Student: What are we starting from?

Tutor: The target is L-threonylcarbamoyladenylate synthase from the Microgenomates group: MEIIKIEGTKPNELEVEKIKSFLDKGKIVVLPTETVYTFATDATNLDALKKIYELKGRDFSKPLHVVVSSIRMAQKYVYITPIAEKLAKRFLPGPLTLVLKKKKGRLPDLLTSNLPTLGIRIPDLPLNKIVSEKLKVPYTTTSANISGEANPYSIEQVLKQLSKEKQTFVDLMVDVGSLPQLKPSTLIDLTQSPPKILREGPISKKDLEKVIGKVI

The starting minibinder is: SESELDRYVRQLSRLAKSEDDPDRKVAEYIDKHIENPEDKRFFRRFGKGFVRYYRRRRNGDDDDDDDDD

Co-folded model of the target and the binder:
């Protein structure tokens, strides 16, 4: 396992290329967002996805969500609705995950637990946008914890949860220091009417209703 | 193979939706149709969640908080 420390919010070219190189090979990278540290891997790589579930002890019925660089990139994988466009314009980049109808055959069914939906996130952190643009495929964004355990806001907290054996699953850790202990992203299901909040994070029900009307 | 893993996921999720003894159908599929020992162990360990997940959805129960960000 290699650890790199990035000072500030923007990586240099060598740091970006190193992160991309690990992701291209289907390796697992601990990568921050503006909310928590995450286990990131190439979302098109089935063996890598299998390792994420094993590492977290995560139930296969619980789908993973992905980082994309833009709504235009997201359109390759999901159907973008007018409601999704409104929310993206107001809140993305930011701590909001949009659950949308997925396009068939674009990403592995293991990623989405064979559900008809996919959660997409555009984090408000330059590192995520730059890496996503360079990788050109989505990567996973799942909290870098053992399933059901506390959210990790530092590399130290990630390492404390992992046994020595599980630490061998992680090939690279990107350390940007301690994160401001924000709630994980707000998760909204836009595939039903009215839209349903699956998890309230930093963006509240009231914030969402101001943009799209009734939310349950 | 990668396509093989995805096929197992699709089949297990379909069997888990069955109203007729989904736990047994999931277990039998894993035993009979997954030959690779690592894949068999992987799906045995985590396949029970499919049955629990679809049972909760059928009852209208909310899911637990998502670990994703």
């Amino acid at each position: 396992m290699e650890i790199i420390k990035i000072e500030g919010t923007k990586p240099n070219e060598l740091e970006v290329e190193k992160i991309k190189s690990f992701l291209d090979k289907g390796k697992i990278v601990v990568l921050p967002t503006e909310t928590v540290y995450t286990f990131a891997t190439d979302a098109t790589n089935l063996d890598a996805l299998k390792k994420i579930y094993e590492l977290k002890g995560r139930d296969f019925s619980k789908p993973l969500h992905v980082v994309v660089s833009s709504i235009r990139m997201a359109q390759k994988y999901v159907y973008i609705t007018p409601i999704a466009e409104k929310l993206a314009k107001r809140f993305l980049p930011g701590p909001l995950t949009l659950v949308l109808k997925k396009k068939k055959g674009r990403l592995p069914d293991l990623l989405t637990s064979n559900l008809p939906t996919l959660g997409i996130r555009i984090p408000d952190l330059p590192l995520n946008k730059i890496v996503s643009e360079k990788l050109k495929v989505p990567y996973t964004t799942t909290s870098a914890n053992i399933s059901g355990e506390a959210n990790p806001y530092s590399i130290e907290q990630v390492l404390k949860q992992l046994s020595k054996e599980k630490q061998t699953f992680v090939d690279l850790m990107v350390d940007v220091g301690s994160l401001p202990q924000l709630k994980p992203s707000t998760l909204i299901d836009l595939t039903q009417s009215p839209p349903k909040i699956l998890r309230e994070g930093p963006i509240s029900k009231k914030d969402l209703e101001k943009v799209i009307g009734k939310v349950i | 193979s990668e396509s093989e893993l995805d096929r197992y996921v699709r089949q297990l999720s379909r069997l888990a939706k069955s109203e007729d003894d989904p736990d047994r159908k999931v277990a039998e599929y894993i035993d009979k149709h997954i030959e690779n020992p690592e894949d068999k162990r992987f799906f045995r360990r985590f396949g029970k969640g499919f049955v629990r997940y679809y049972r909760r959805r059928r009852n209208g129960d909310d899911d637990d908080d998502d670990d994703d960000d």

Its helices 1, 3 and 4 lie against the target around Leu46, Lys50, Phe60 and Leu110, while its acidic tail reaches the target's Arg58, Arg121 and Arg199. Every structure and outcome here is a model's prediction, plausible but untested.

Student: The binder's Asp68 and Asp69 form salt bridges with target Arg58 and Arg121, respectively. Do p.Asp68Glu and p.Asp69Pro together strengthen, weaken or preserve binding?

Tutor: They preserve it, by this estimate. Both bridges go, but Glu68 hydrogen-bonds to target His65 and Pro69 rests against target Thr38, Thr141 and Thr142, perhaps compensating. Neither change is kept.

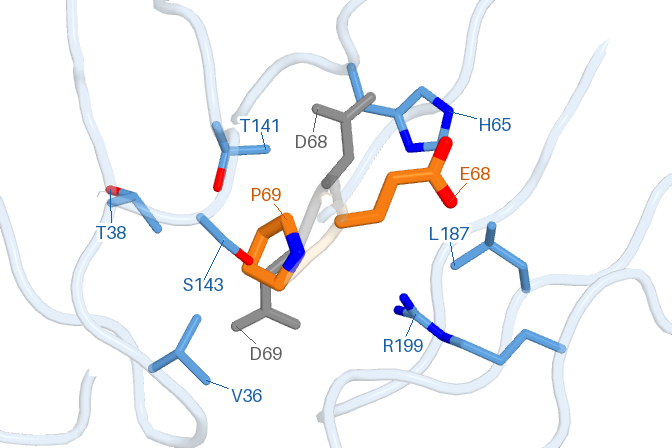
The p.Asp68Glu and p.Asp69Pro changes near target His65 and Thr141, with old side chains gray, new ones orange and target residues blue. Dashes in these pictures mark polar contacts in a single prediction; a bond that most other predictions lack is treated as absent in the text.

Student: The backbone of Gly49, in a binder loop, hydrogen-bonds to target Asp59 and Ser61. How would you categorise p.Gly49Tyr?

Tutor: Strongly affinity-reducing, in the model, with no reliable placement of the binder. The turn may need glycine's small size or flexibility.

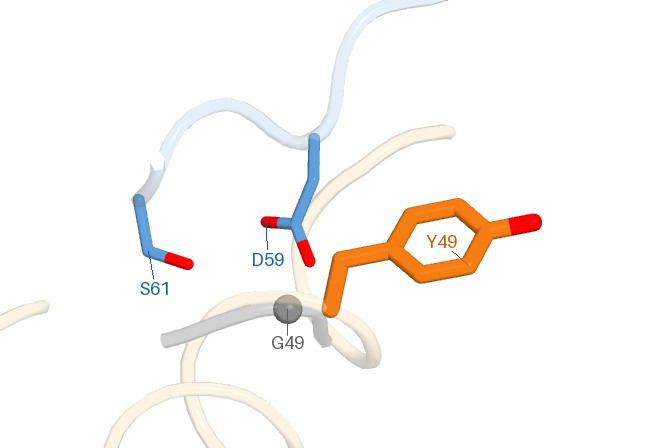
The p.Gly49Tyr change beside target Asp59 and Ser61.

Student: Glu38 in helix 3 only grazes target Lys50. Does p.Glu38Met improve, impair or maintain predicted binding?

Tutor: It likely impairs it, and the pose becomes uncertain. Lost charge attraction could matter, though so faint a contact explains little.

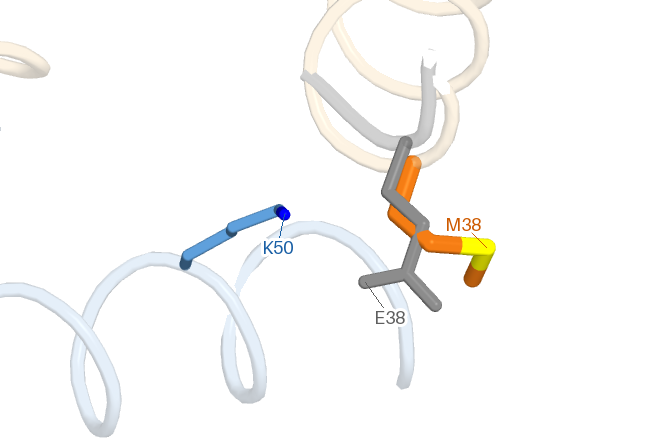
The p.Glu38Met change near target Lys50.

Student: Back to the binder's Asp69, paired with target Arg121. Does p.Asp69Asn weaken the interaction?

Tutor: No, the modelled interaction is essentially unaffected. Asparagine hydrogen-bonds to target Thr33, Thr35, Arg121 and Thr141, so side-chain charge seems dispensable here. We keep Asp69.

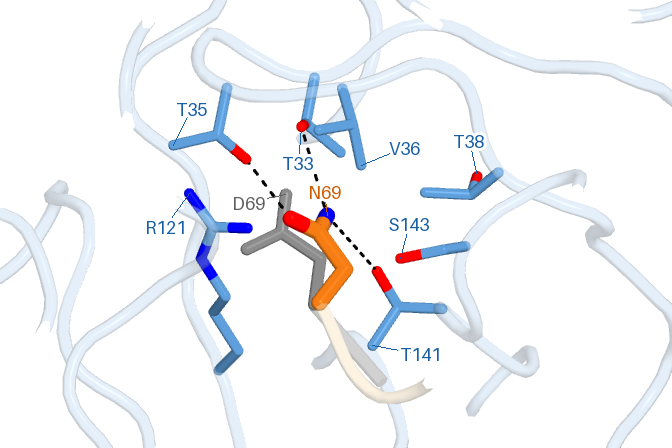
The p.Asp69Asn change among target Thr33, Thr35, Arg121 and Thr141.

Student: The tail's Asp64 just brushes target Lys62. Say we engineered p.Asp64Glu: gain, loss or no real change?

Tutor: No real change is predicted. Glutamate finds no lasting partner, and Asp67 loses its hydrogen bond to target Ser147. The starting sequence remains the working design.

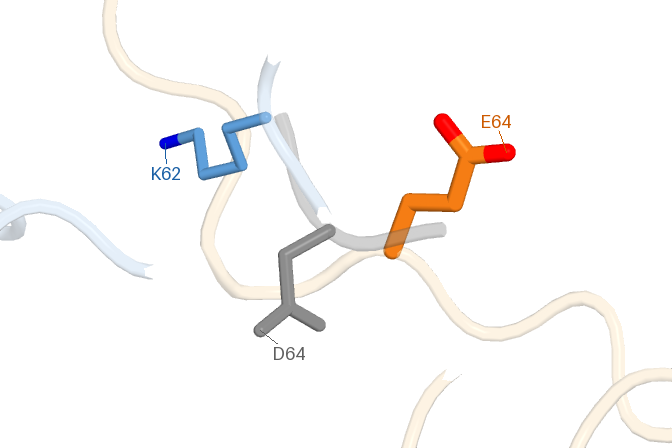
The p.Asp64Glu change near target Lys62.

Student: Ser13 in helix 1 hydrogen-bonds to target Asn114. What is your best estimate for p.Ser13His?

Tutor: Binding weakens, by this estimate, and no dependable pose emerges. The ring may be too bulky for this spot.

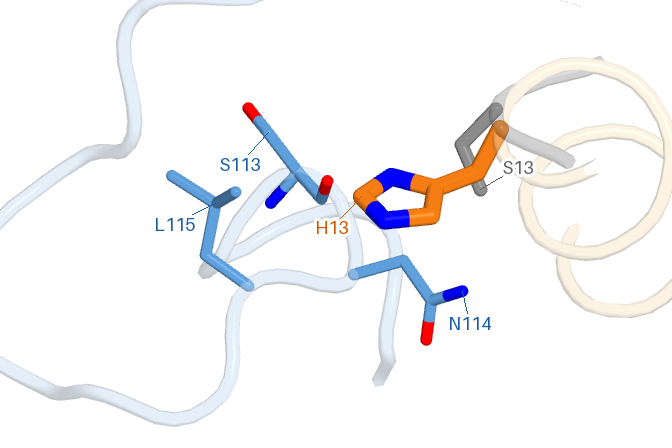
The p.Ser13His change beside target Ser113 and Asn114.

Student: Nearby, the binder's Arg10 forms a salt bridge with target Asp109. Which category fits p.Arg10Leu?

Tutor: Affinity-reducing, as computed, again without a settled pose. Leucine cannot pair with Asp109, whose charge may then sit unbalanced beside the binder's Asp6.

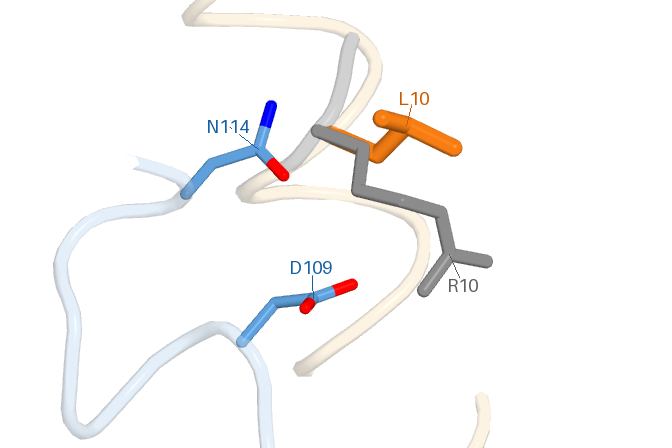
The p.Arg10Leu change near target Asp109 and Asn114.

Student: Asp65 in the tail has no stable partner. Can you estimate the effect of p.Asp65Tyr?

Tutor: It likely improves binding in the model, and joins the working design. Tyrosine only skims target Leu198, so the contacts hardly explain the gain. Shedding a charge from a crowded acidic stretch might help.

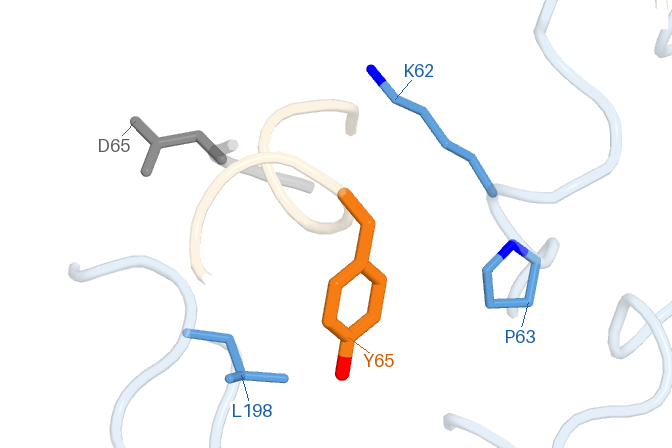
The p.Asp65Tyr change near target Lys62, Pro63 and Leu198, with the old binder laid onto the new pose.

Student: Phe50 in helix 4 lies against target Phe60 and Ser113. Does p.Phe50Lys weaken the interaction?

Tutor: No, the predicted interaction tightens greatly, and we keep it. Lysine hydrogen-bonds to the backbone of target Ser113. The binder's Arg45 now reaches target Phe60, its Phe46 meets target Leu110, and its Asp67 pairs with target Lys62, although some helix 3 packing is lost. Removing the ring may let its neighbours settle differently.

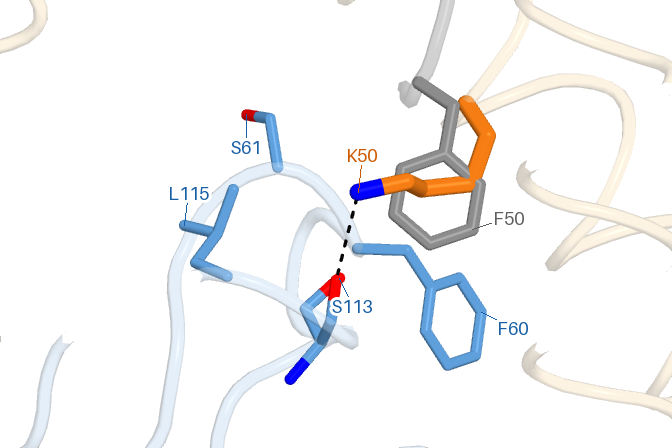
The p.Phe50Lys change near target Phe60 and Ser113.

Student: Asp39 in helix 3 has a salt bridge to target Lys50. Suppose we make p.Asp39Glu: gain, loss or neither?

Tutor: A large predicted loss. Glutamate holds no steady contact, and the binder's Asp6 loses contacts with target Leu46, Pro108 and Leu110. The charge is identical, so side-chain length probably matters.

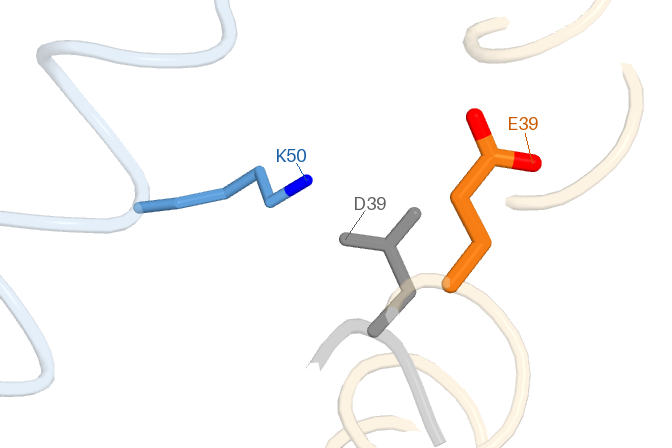
The p.Asp39Glu change beside target Lys50.

Student: Val9 in helix 1 nestles against target Asp109, Leu110 and Asn114. Would p.Val9Ala strengthen, weaken or preserve binding?

Tutor: Weaken it greatly, by this estimate. Alanine reaches only Leu110, probably leaving the space underfilled. The tail's bridge to target Lys62 also disappears.

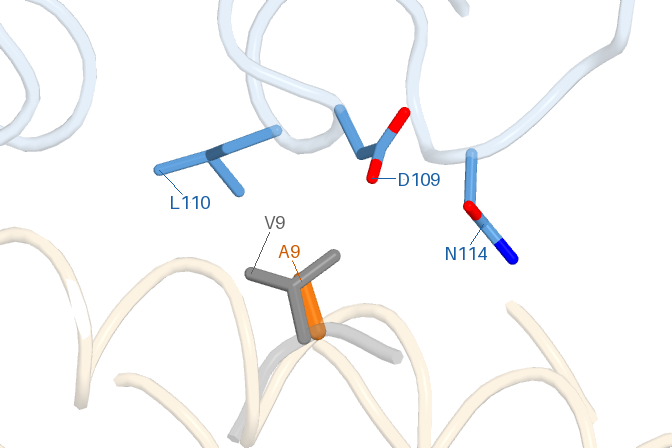
The p.Val9Ala change against target Asp109, Leu110 and Asn114.

Student: The binder's Leu5 touches target Leu46, and its Tyr53 touches target Ser61 and Leu115. Categorise p.Leu5Ile with p.Tyr53Gly.

Tutor: Affinity-reducing, according to the prediction. Isoleucine still meets Leu46, while glycine scarcely reaches Ser61, and the tail loses bonds to target Lys62 and Ser147. Glycine removes packing and may loosen helix 4, but this step cannot separate the two changes.

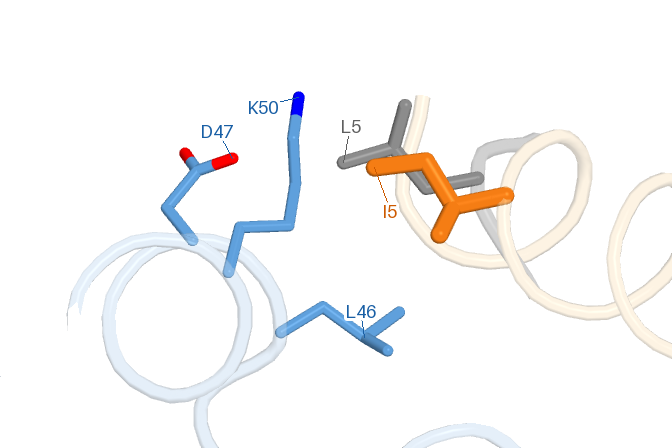
The p.Leu5Ile change near target Leu46, Asp47 and Lys50.

Student: The binder's Ser13 currently rests against target Asn114. Does p.Ser13Ile improve, impair or maintain binding?

Tutor: It likely impairs it severely, and the model cannot place the binder with confidence. Together with histidine, this suggests there is little room here.

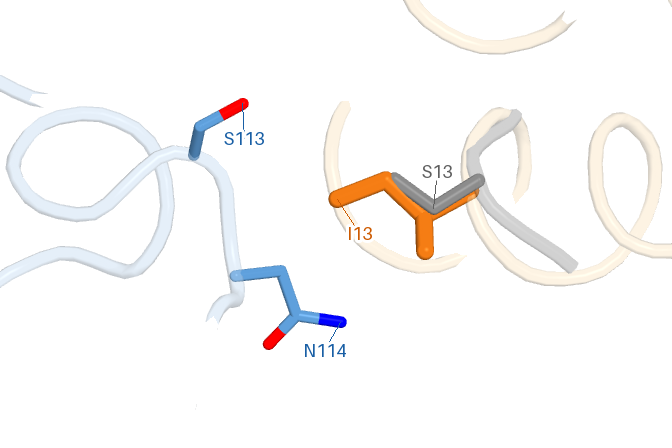
The p.Ser13Ile change beside target Ser113 and Asn114.

Student: With the binder's Tyr53 still against target Ser61 and Leu115, does p.Tyr53His weaken the interaction?

Tutor: Yes, it is predicted to. The smaller ring keeps Ser61 but misses Leu115, plausibly costing hydrophobic contact. Again the tail's bridge to target Lys62 goes.

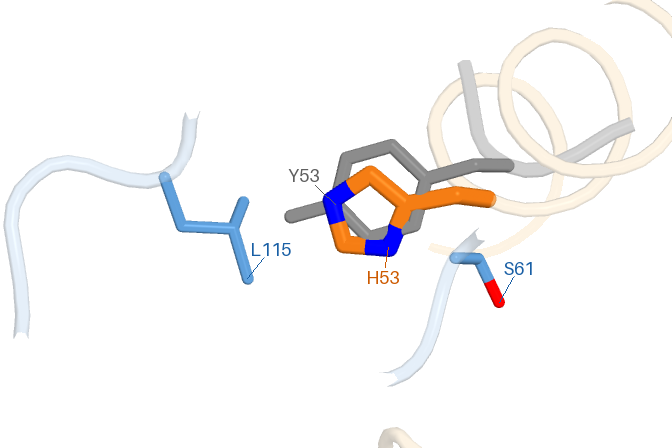
The p.Tyr53His change near target Ser61 and Leu115.

Student: The binder's Phe46 contacts target Phe60 and Leu110, and its Lys50 bonds to the backbone of target Ser113. Say we engineered p.Phe46Gln and p.Lys50Val. Gain, loss or no real change?

Tutor: A predicted gain, and both enter the working design. The pose shifts. Gln46 lies against target Gly57 and makes a backbone-to-backbone hydrogen bond with target Phe60, while Val50 meets target Phe60 and Ser61. The binder's Val9 and Leu12 also reach that ring, while its Tyr53 leaves target Leu115. Better enclosure of Phe60 may explain the gain, but neither change can be credited alone.

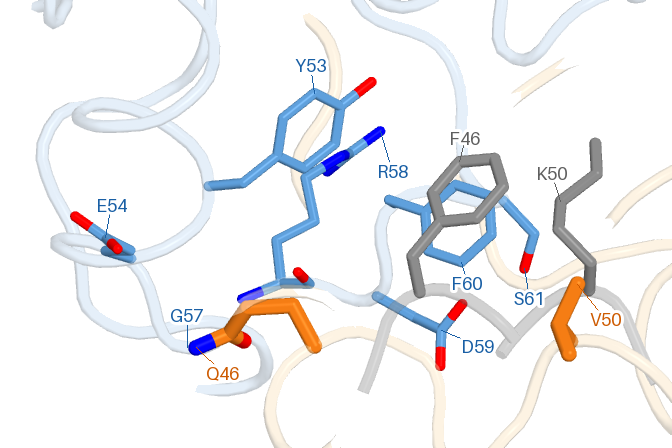
The p.Phe46Gln and p.Lys50Val changes around target Gly57, Phe60 and Ser61, with the old binder laid onto the new pose.

Student: Now the binder's Tyr53 touches target Asp59, Ser61 and Lys62. What is your best estimate for p.Tyr53His here?

Tutor: It preserves binding, by this estimate, and is not adopted. Histidine retains Asp59 and Lys62. Tyrosine no longer touches target Leu115 in this pose, so there may be less to lose than before.

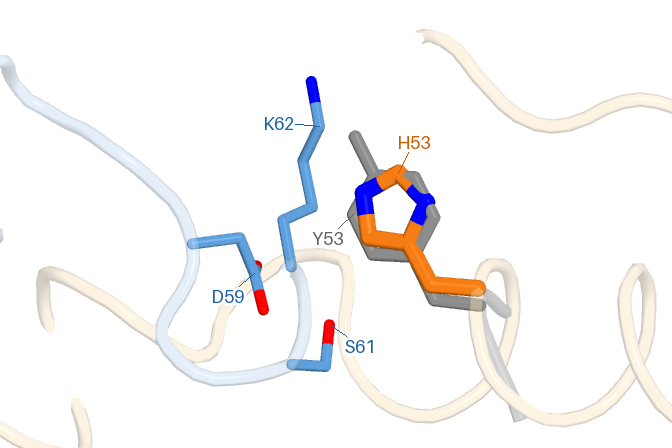
The p.Tyr53His change near target Asp59, Ser61 and Lys62.

Student: Which design comes out best?

Tutor: The one carrying p.Phe46Gln, p.Phe50Val and p.Asp65Tyr relative to the start. It has a confidently modelled interface and far better predicted binding: SESELDRYVRQLSRLAKSEDDPDRKVAEYIDKHIENPEDKRFFRRQGKGVVRYYRRRRNGDDDDYDDDD

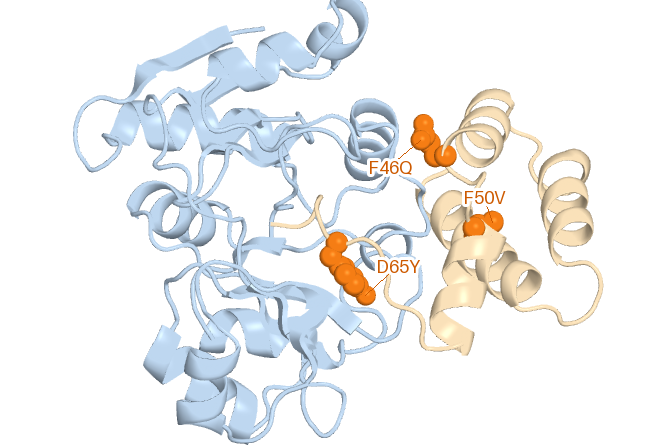
The final complex, with the target pale blue, the binder pale orange and side chains that differ from the start as orange spheres.

Student: So what does this target want from a binder?

Tutor: The predictions favor surrounding target Phe60 with hydrophobic side chains, here the binder's Val9, Leu12, Phe42, Phe43 and Val50, with Gln46 bonding to its backbone. Helix 1 does best with valine's bulk at 9, arginine at 10 facing target Asp109, and a small serine at 13 beside target Asn114. The short Asp39 suits target Lys50, and Gly49 suits the turn beside target Asp59.

The acidic tail engages the target's arginines but tolerates some substitution at 64, 68 and 69, and prefers tyrosine at 65, which ends up against target Leu187 and Leu198. What position 53 needs depends on the pose.

The predictions argue against bulk at 13 or 49, shrinking Val9, lengthening Asp39, restoring phenylalanine at 50, and swapping Arg10 or Glu38 for hydrophobic residues.